The surface this antibody Fv covered ran from a hydrophobic patch, across an acidic stretch, to a helix bearing tryptophans and arginines. It belonged to the target, a response regulator transcription factor from Cyanophyceae, possibly a single domain of it. All structures and binding outcomes here were computed, and none was measured.

Target: MNKILVIEDEPIIRKNLLTLLRAEGFETISSDNGSSGVKLAQNQQPDLIICDIIIPQLDGYGVLKTLQQHPITAAIPFIFLSSKADWSDWRMGMRLGADDYLIKPVKREELLDA

Starting Fv: VH: QVQLQESGPGLVKPSETLSLTCTVSGGSISSGRSEWGWIRQPPGKGLEWIGSIFVEGGTDYNPSLKSRVTISVDTSKNQFSLKMNSMTAADTAVYYCARRPRLSILGLKRGHISREWYWGQGTLVTVSS VL: QSALTQPPSVSGAPGQRVAISCTGSSANIGGGLRVHWYQQLPRTAPKLLIYGNSVRPSGVPDRFSGSQSGTSASLVITGLQPEDEADYFCQSYDESLGSRVFGTGTKVTVL

The two are predicted to dock like this:
């Protein structure tokens, strides 16, 4: 069973995303801030991280950079979320080595590439 | 299986504009989520990323080249293109088009996640009077 | 000056071990930016060899390995074979330049 970590401070957005992922058979873990998200990634070793850019206690870029510094988490696939199609956020995430970028609200089709 | 082929002139005069096209086959440029990029290699030197275009139509350019580079896509021809203005001898290089697939969560379920650039064969562009 | 520096060449006999360094700075490797390695055989396009500092894609032999420490990265080839004769480039992102950056390249010669 593949495990996905969702780091999103908005409770409704977080819950909706977790529900979509669980319906597709993924095990999920979640955090509402960047600092606890990093700890979960290190301790639980998820197979994928989906992380909002704007979150408290370490933003999404800080989460990505921190995980890239540790050998046990550096290779975990990383997807950014954004509440808007902000081109500068998208470009920065991709330059820093994020694997993908999704725009909220996340549609089932976009999440599953259907 | 997606294949990339560069085409365009091999010789460009100083101050003129380079125009290159990358033809994509074995898949559609508008399907799937990929970064479509241009990378160059001067003779005997290292590689330099020029810029990329994404399916959403957005572009991202190397800041050192941004003022003279335009990357565009033509979905009807399954092609993407590079224009670089004001060419000089320093721009003589092999120019590669390349594709980097974006992550698919379904790929995670199948145990296949690829993050590699898939490169074209490259085309030499010489800038000479 | 290149953001990522590599030795211009290394050599080894068949079966030997060679190591290629990639020296960066706090603006790239030292800042936590991942390192990727490419192999470029003569007159061919580069091919991804290692990504995310140390991960081998499917089809890459286990005699290739990558590591990162501090501001530097290393590619190691054990059991060197004649087909390994190629140019090798590291690649990362540099925050001060705002760009993806490639290393200066290393030619591996099999003796």
């Amino acid at each position: 069973m593949n495990k996905i970590l969702v780091i999103e401070d908005e409770p409704i957005i977080r819950k909706n995303l977790l529900t979509l992922l669980r319906a597709e058979g993924f095990e999920t873990i979640s955090s509402d801030n960047g600092s606890s998200g990093v700890k979960l990634a290190q301790n639980q070793q998820p197979d994928l991280i989906i992380c909002d850019i704007i979150i408290p206690q370490l933003d999404g870029y800080g989460v990505l950079k921190t995980l890239q510094q540790h050998p046990i988490t550096a290779a975990i696939p990383f997807i950014f979320l954004s509440s808007k199609a902000d081109w500068s956020d998208w470009r920065m995430g991709m330059r820093l080595g994020a694997d993908d970028y999704l725009i909220k609200p996340v549609k089932r089709e976009e999440l599953l590439d259907a | 299986q997606v294949q990339l082929q560069e085409s365009g002139p091999g010789l460009v005069k100083p101050s003129e504009t380079l125009s290159l096209t990358c033809t994509v086959s074995g898949g559609s440029i508008s399907s799937g989520r990929s970064e479509w990029g241009w990378i160059r290699q001067p003779p005997g030197k290292g590689l330099e990323w020029i810029g990329s275009i994404f399916v959403e139509g957005g572009t991202d350019y190397n800041p050192s080249l941004k003022s003279r580079v335009t990357i565009s896509v033509d979905t009807s021809k399954n092609q993407f293109s590079l224009k670089m203005n004001s060419m000089t001898a320093a721009d003589t290089a092999v120019y590669y088009c390349a594709r980097r697939p974006r992550l698919s969560i379904l790929g995670l379920k199948r145990g296949h996640i690829s993050r590699e650039w898939y490169w074209g064969q490259g085309t030499l562009v010489t800038v000479s009077s | 000056q290149s953001a990522l520096t590599q030795p211009p060449s290394v050599s080894g006999a068949p079966g030997q071990r060679v190591a290629i360094s990639c020296t960066g700075s706090s603006a790239n490797i030292g800042g936590g930016l991942r390192v990727h390695w490419y192999q470029q055989l003569p007159r061919t396009a580069p091919k991804l060899l290692i990504y995310g500092n140390s991960v081998r894609p499917s089809g890459v032999p286990d005699r290739f390995s990558g590591s990162q420490s501090g501001t530097s990265a290393s590619l190691v080839i054990t059991g060197l074979q004649p087909e390994d004769e190629a140019d090798y480039f590291c690649q990362s992102y540099d925050e001060s330049l705002g760009s993806r950056v490639f290393g200066t390249g290393t030619k591996v010669t099999v003796l």

Numbering is sequential along each chain, with no antibody scheme applied. Binder residues carry VH or VL, and all others are the target's.

The first candidate combined VH Arg33Lys, VL Gly32Ser and VL Arg34Ser. VH Arg33 had hydrogen-bonded to the Tyr101 backbone. In CDR-L1, VL Gly32 had grazed Lys65, Gln68 and Gln69, while VL Arg34 had lain against Gln68 and bonded to the Gly97 backbone. With these substitutions, predicted affinity rose, and the candidate became the template, the design to build on and compare against. VH Lys33 formed a salt bridge with Asp100, VL Ser34 hydrogen-bonded to Gln68, and the VL Ser32 backbone bonded to Gln69. Small polar residues probably suited the two glutamines, though the new ion pair may have mattered as much.

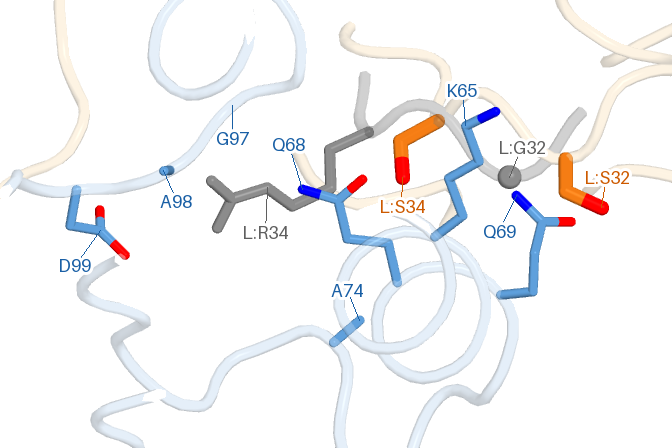
VL Arg34Ser and VL Gly32Ser near Lys65, Gln68, Gln69 and Gly97, with old side chains gray, new ones orange and target residues blue. Each close-up shows one of several predicted models, with close polar atoms joined by dashes; the text counts only contacts that most of the models share.

Next came VH Arg115Leu with VL Tyr93Asp. The arginine, in CDR-H3, had paired with Asp99 and bonded to the backbones of Ala74 and Ile76; the tyrosine, in CDR-L3, had rested on Met92, Arg95 and Leu96. Compared with the template, this binder showed a large loss of predicted affinity, and it could not be placed reliably on the target. Leucine cannot make the arginine's polar bonds, and aspartate offers little packing surface, so either could have been responsible.

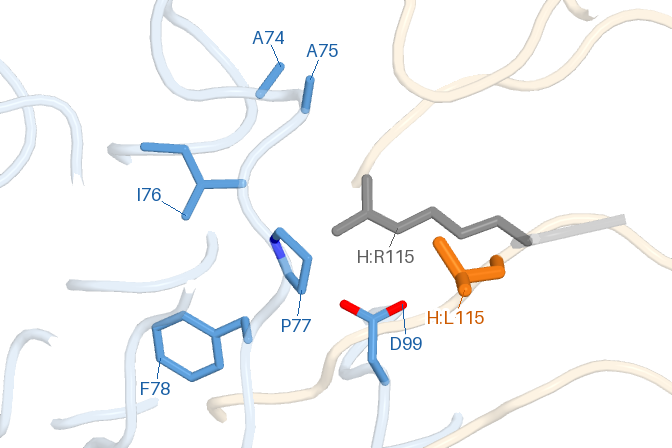
VH Arg115Leu, overlaid on the template's pose, beside Ala74, Ile76 and Asp99.

VH Gly57Ile was paired with VH Leu103Gln. The glycine, in CDR-H2, had scarcely reached Trp87 and Trp90. The leucine, in CDR-H3, had contacted Pro77, Ile79 and Asp99, sharing a main-chain hydrogen bond with the last. This variant was a keeper, predicted to bind better, and became the template. VH Ile57 now leaned on Trp90, while VH Gln103 retained Pro77 and the main-chain bond. Nearby, VH Ile105 exchanged Leu48 and Ile79 for Ile50. Covering the tryptophan was a plausible source of the gain, but neither substitution was tested alone.

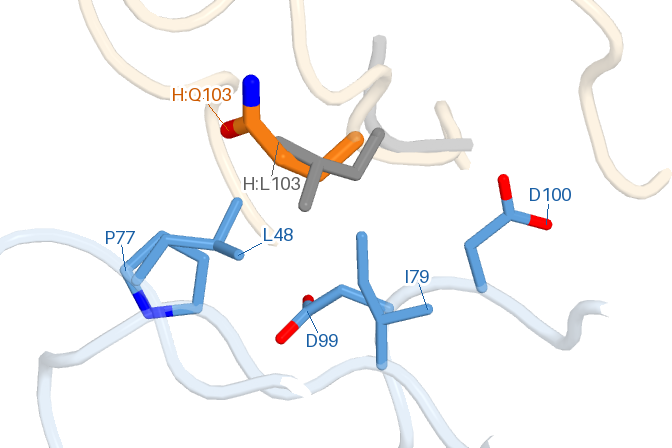
VH Leu103Gln among Pro77, Ile79 and Asp99.

Another candidate carried VH Lys33Phe, VH Tyr61Phe and VL Tyr93Asn. In this template VH Lys33 only brushed Asp113 and Ala114, VH Tyr61 just reached Arg95, and VL Tyr93 sat against Arg95 and Leu96. Predicted binding was severely impaired, and the template stood. No dependable complex emerged. Asparagine may have been too small to replace the VL tyrosine's ring, although the two phenylalanines could also have contributed.

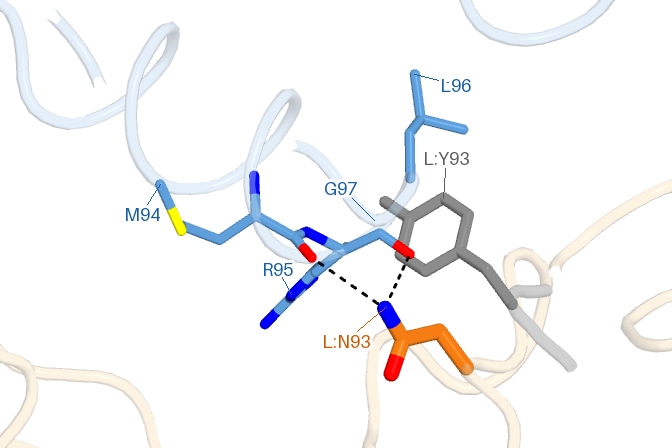
VL Tyr93Asn facing Met94, Arg95, Leu96 and Gly97.

VH Arg100Asp and VL Gly98Tyr altered two residues at the end of the tryptophan-bearing helix. The arginine had hydrogen-bonded to the Met94 backbone, and the glycine's own backbone to Arg95. With this pair, computed affinity fell sharply, and the binding geometry was left uncertain. Aspartate cannot ordinarily donate a hydrogen bond to a carbonyl, and a tyrosine may not have fitted where glycine approached so closely.

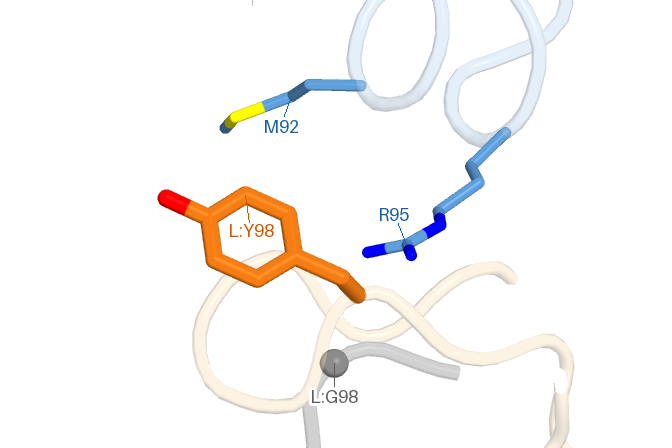
VL Gly98Tyr, overlaid on the template's pose, near Met92 and Arg95.

VH His112Gln and VL Tyr93Lys replaced a histidine lying on Pro77 and the tyrosine covering Arg95 and Leu96. Relative to the template, the candidate showed a large loss of modelled affinity. VH Gln112 made no lasting contact, while VL Lys93 touched Gly97 and bonded to the Met94 backbone. VH Arg100 lost its own bond to Met94, and VH Lys66 came close to the similarly charged Arg91. Lost ring packing and crowded positive charges were both plausible causes.

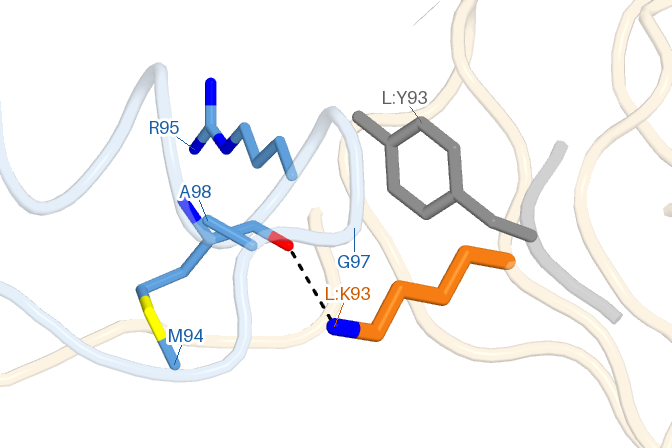
VL Tyr93Lys near Met94, Arg95 and Gly97, with the template overlaid on the candidate's pose.

VH Asp60Asn came with VH Gly107Ala. The aspartate had lain against Arg91 and Arg95, forming a salt bridge with the latter; the glycine had no consistent partner on the target. This variant was dropped, being predicted to bind far worse, and its position on the target was unresolved. Neutralizing an acid beside two arginines was probably costly, though alanine might also have disturbed a CDR-H3 conformation that needed glycine.

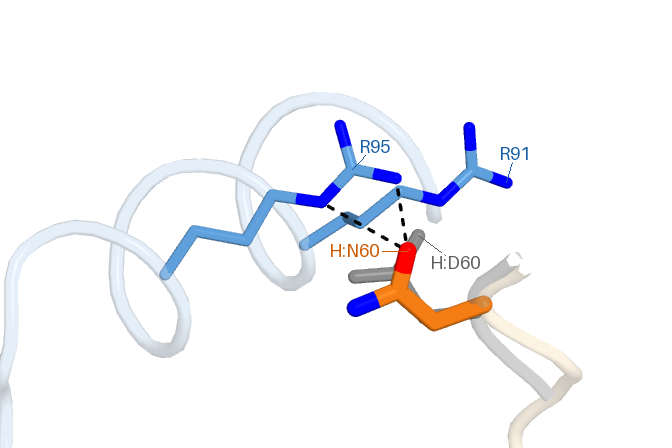
VH Asp60Asn beside Arg91 and Arg95.

The next pair was VH Phe54Tyr and VL Arg100Pro. The phenylalanine had packed against Trp90 and Met94, and the arginine had bonded to the Met94 backbone. In the prediction, binding was badly impaired, with no trustworthy arrangement of the complex. Proline cannot supply that bond and may have bent CDR-L3, while the added hydroxyl may have been hard to bury against nonpolar neighbors.

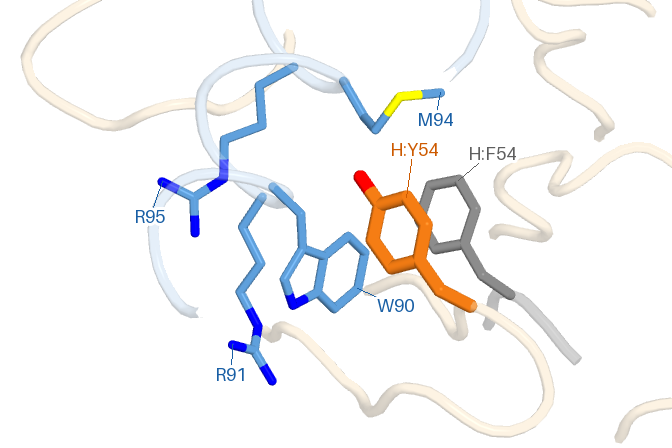
VH Phe54Tyr, overlaid on the template's pose, against Trp90 and Met94.

VH Ile57Thr and VL Ser54Lys changed the isoleucine resting on Trp90 and a CDR-L2 serine that skimmed Pro71. With these two, expected affinity rose, and both were carried into a new template. VH Thr57 contacted Trp87, Trp90 and Tyr101 and hydrogen-bonded to the tyrosine, while VL Lys54 lay against Pro71. VH Phe54 and VH Arg102 also reached Tyr101, and VH Ile105 regained Ile79, although some contacts with Met94 were lost. Threonine's methyl and hydroxyl seemed well matched to a partly polar aromatic cluster, but the lysine's share could not be separated.

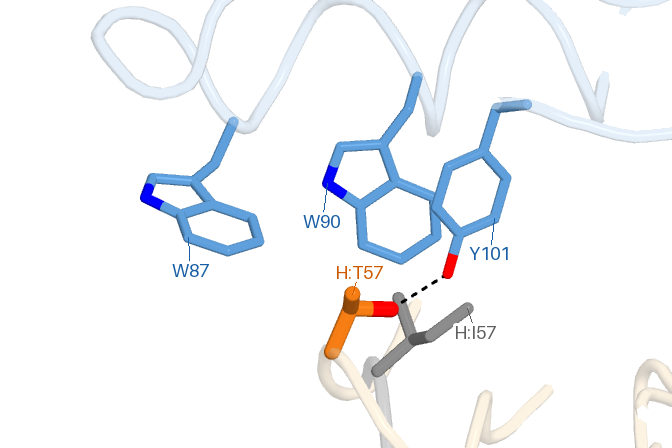
VH Ile57Thr with Trp87, Trp90 and Tyr101.

VH Thr57Val was then tried with VH Ser104Lys. The threonine had held those aromatic contacts, and the serine had lightly touched Asp113 and Ala114. Against the template, this binder showed a steep loss of predicted affinity and had no well-defined placement. Valine lacks the hydroxyl for bonding to Tyr101, yet isoleucine had been tolerated here without one. The long lysine in CDR-H3 may therefore have done some of the damage.

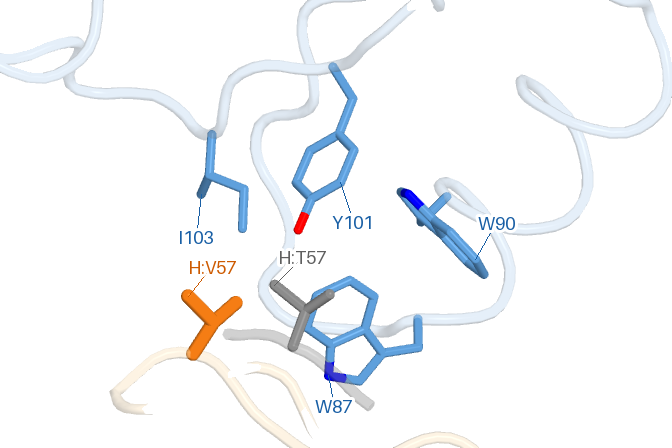
VH Thr57Val with Trp87, Trp90, Tyr101 and Ile103.

VH Arg110Asn and VH Ile113Glu both fell in CDR-H3, where the arginine had made no persistent target contact and the isoleucine had grazed Asp99. The variant was discarded, with much weaker computed binding. Neither new residue engaged the target steadily, and the contacts did not explain so large a loss. Making the loop more negative near Asp99, or altering its shape, were possible reasons.

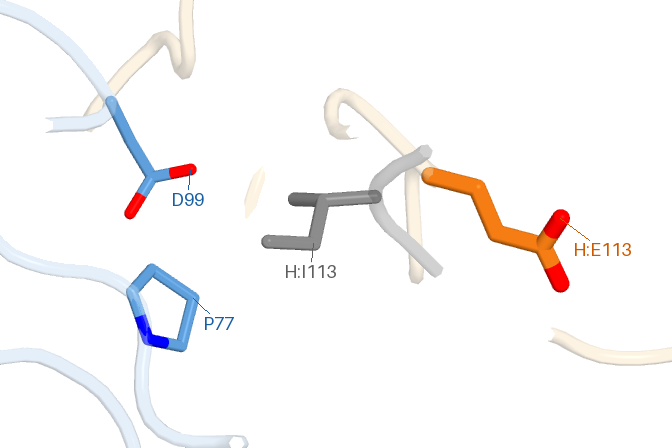
VH Ile113Glu near Pro77 and Asp99.

A further candidate joined VH Thr59Ile, VH Tyr61Phe and VL Gly52Leu. The threonine's backbone had bonded to Arg91; the tyrosine had been in marginal contact with Arg95, and the glycine with Gln68 and Ala74. Modelled binding was greatly impaired, and no convincing complex formed. Leucine might have lacked room at the glycine's position, but the contacts pointed to no single cause.

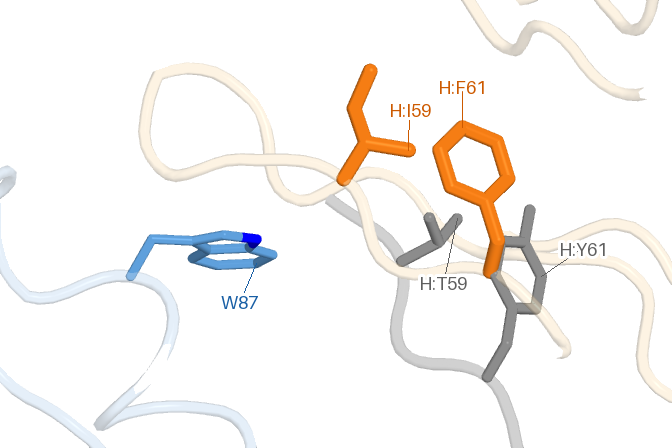
VH Thr59Ile and VH Tyr61Phe, shown with Trp87.

VH Leu106Ser, VH Leu108Phe and VL Arg100Lys were introduced together. VH Leu106 had covered Leu112, VH Leu108 had nestled among Asn2, Ile4, Phe26, Asp47 and Leu48, and VL Arg100 had bonded to the Met94 backbone. With all three, predicted affinity fell a long way, leaving no reliable structure to inspect. Serine probably gave up hydrophobic contact, phenylalanine may have overfilled its site, and lysine may have missed the arginine's bonding geometry.

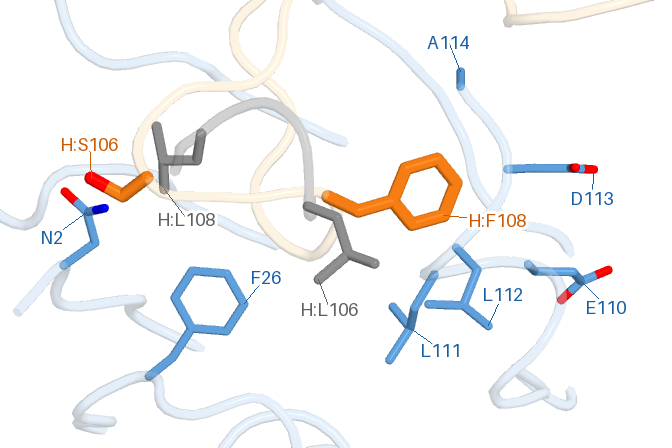
VH Leu108Phe and VH Leu106Ser, overlaid on the template's pose, near Asn2, Phe26, Leu111 and Leu112.

VH Gly58Met and VL Asn53His replaced a glycine at the fringe of Trp90 and an asparagine just touching Gln68 and Gln69. Compared with the template, the candidate showed a large loss of expected affinity. VH Met58 settled on Trp87 and Trp90, and VL His53 bonded to the Gln68 backbone. However, VH Thr57 lost both tryptophans and VH Phe54 lost Tyr101, suggesting that methionine had displaced a better-fitting arrangement.

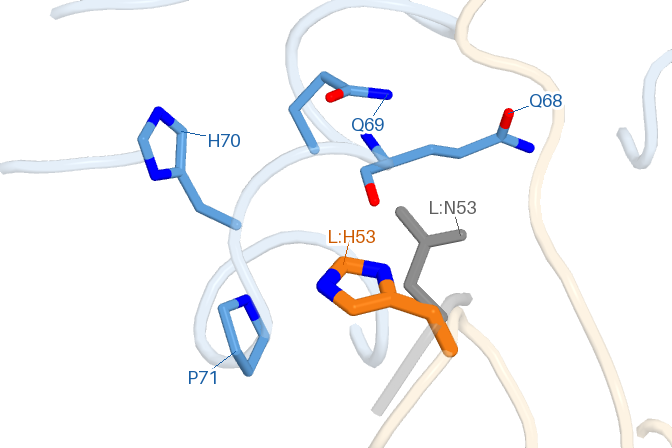
VL Asn53His beside Gln68, Gln69, His70 and Pro71.

VH Ile105Thr was combined with VH Leu108Ile. The isoleucine had fitted against Phe26, Ile50, Ile79 and Leu111, and the leucine into the adjoining site around Ile4, Phe26 and Leu48. This variant was dropped, predicted to bind far worse, and could not be positioned with any certainty. Threonine would have brought a hydroxyl into a greasy patch, and isoleucine's branching near the backbone may have fitted poorly in place of leucine.

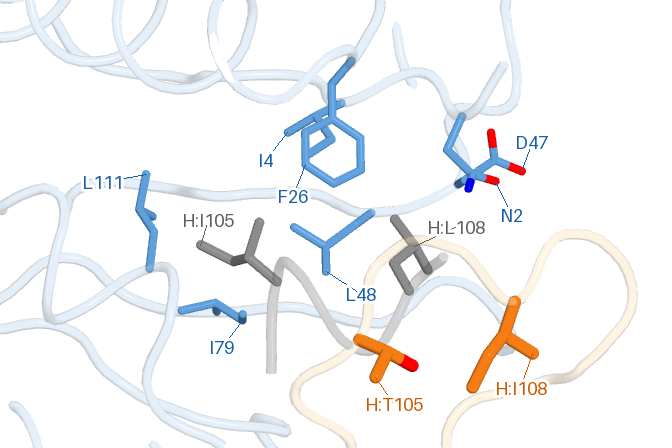
VH Ile105Thr and VH Leu108Ile, overlaid on the template's pose, among Ile4, Phe26, Leu48, Ile79 and Leu111.

The best design overall carried VH Arg33Lys, VH Gly57Thr (by way of isoleucine), VH Leu103Gln, VL Gly32Ser, VL Arg34Ser and VL Ser54Lys. It was predicted to bind far better than the starting Fv, with a confidently modelled interface.

Final Fv: VH: QVQLQESGPGLVKPSETLSLTCTVSGGSISSGKSEWGWIRQPPGKGLEWIGSIFVETGTDYNPSLKSRVTISVDTSKNQFSLKMNSMTAADTAVYYCARRPRQSILGLKRGHISREWYWGQGTLVTVSS VL: QSALTQPPSVSGAPGQRVAISCTGSSANIGGSLSVHWYQQLPRTAPKLLIYGNKVRPSGVPDRFSGSQSGTSASLVITGLQPEDEADYFCQSYDESLGSRVFGTGTKVTVL

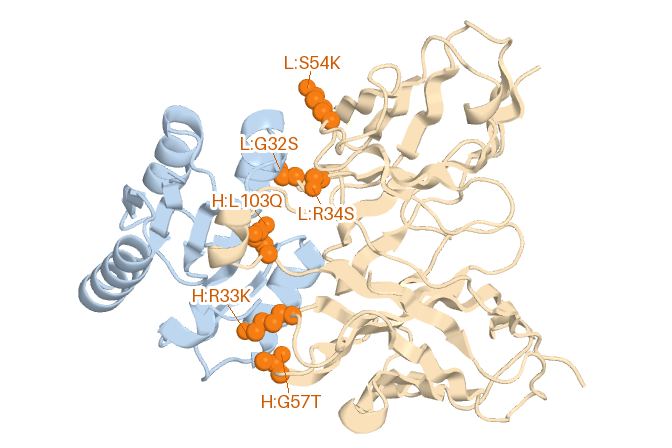
The whole final complex, with the target pale blue, the binder pale orange and side chains that differ from the start as orange spheres.

The predictions favored a CDR-H3 that presented both aliphatic and basic side chains. VH Ile105, VH Leu106 and VH Leu108 covered the hydrophobic patch around Phe26, Ile79 and Leu112, while VH Arg102 and VH Arg115 paired with Asp100 and Asp99. Along the helix, they favored a nonpolar ring at VH 54, threonine at VH 57 against the aromatic cluster, and an acid at VH 60 facing Arg95. The helix end was held by VL Tyr93 and VL Gly98, with arginines at VH 100 and VL 100 bonding to nearby target backbone. Serines at VL 32 and VL 34 suited the glutamines, and lysine at VL 54 reached Pro71.

Because substitutions always came in groups, each single-position preference remained an inference. Within that limit, the predictions argued against removing the charges at VH 60 and VH 115, replacing the ring at VL 93 with a polar side chain, adding bulk at VH Gly58, VL Gly52 or VL Gly98, and making the aliphatic CDR-H3 residues on the Phe26 patch polar or differently shaped. They favored keeping those anchors and adding modest packing and hydrogen bonds around them.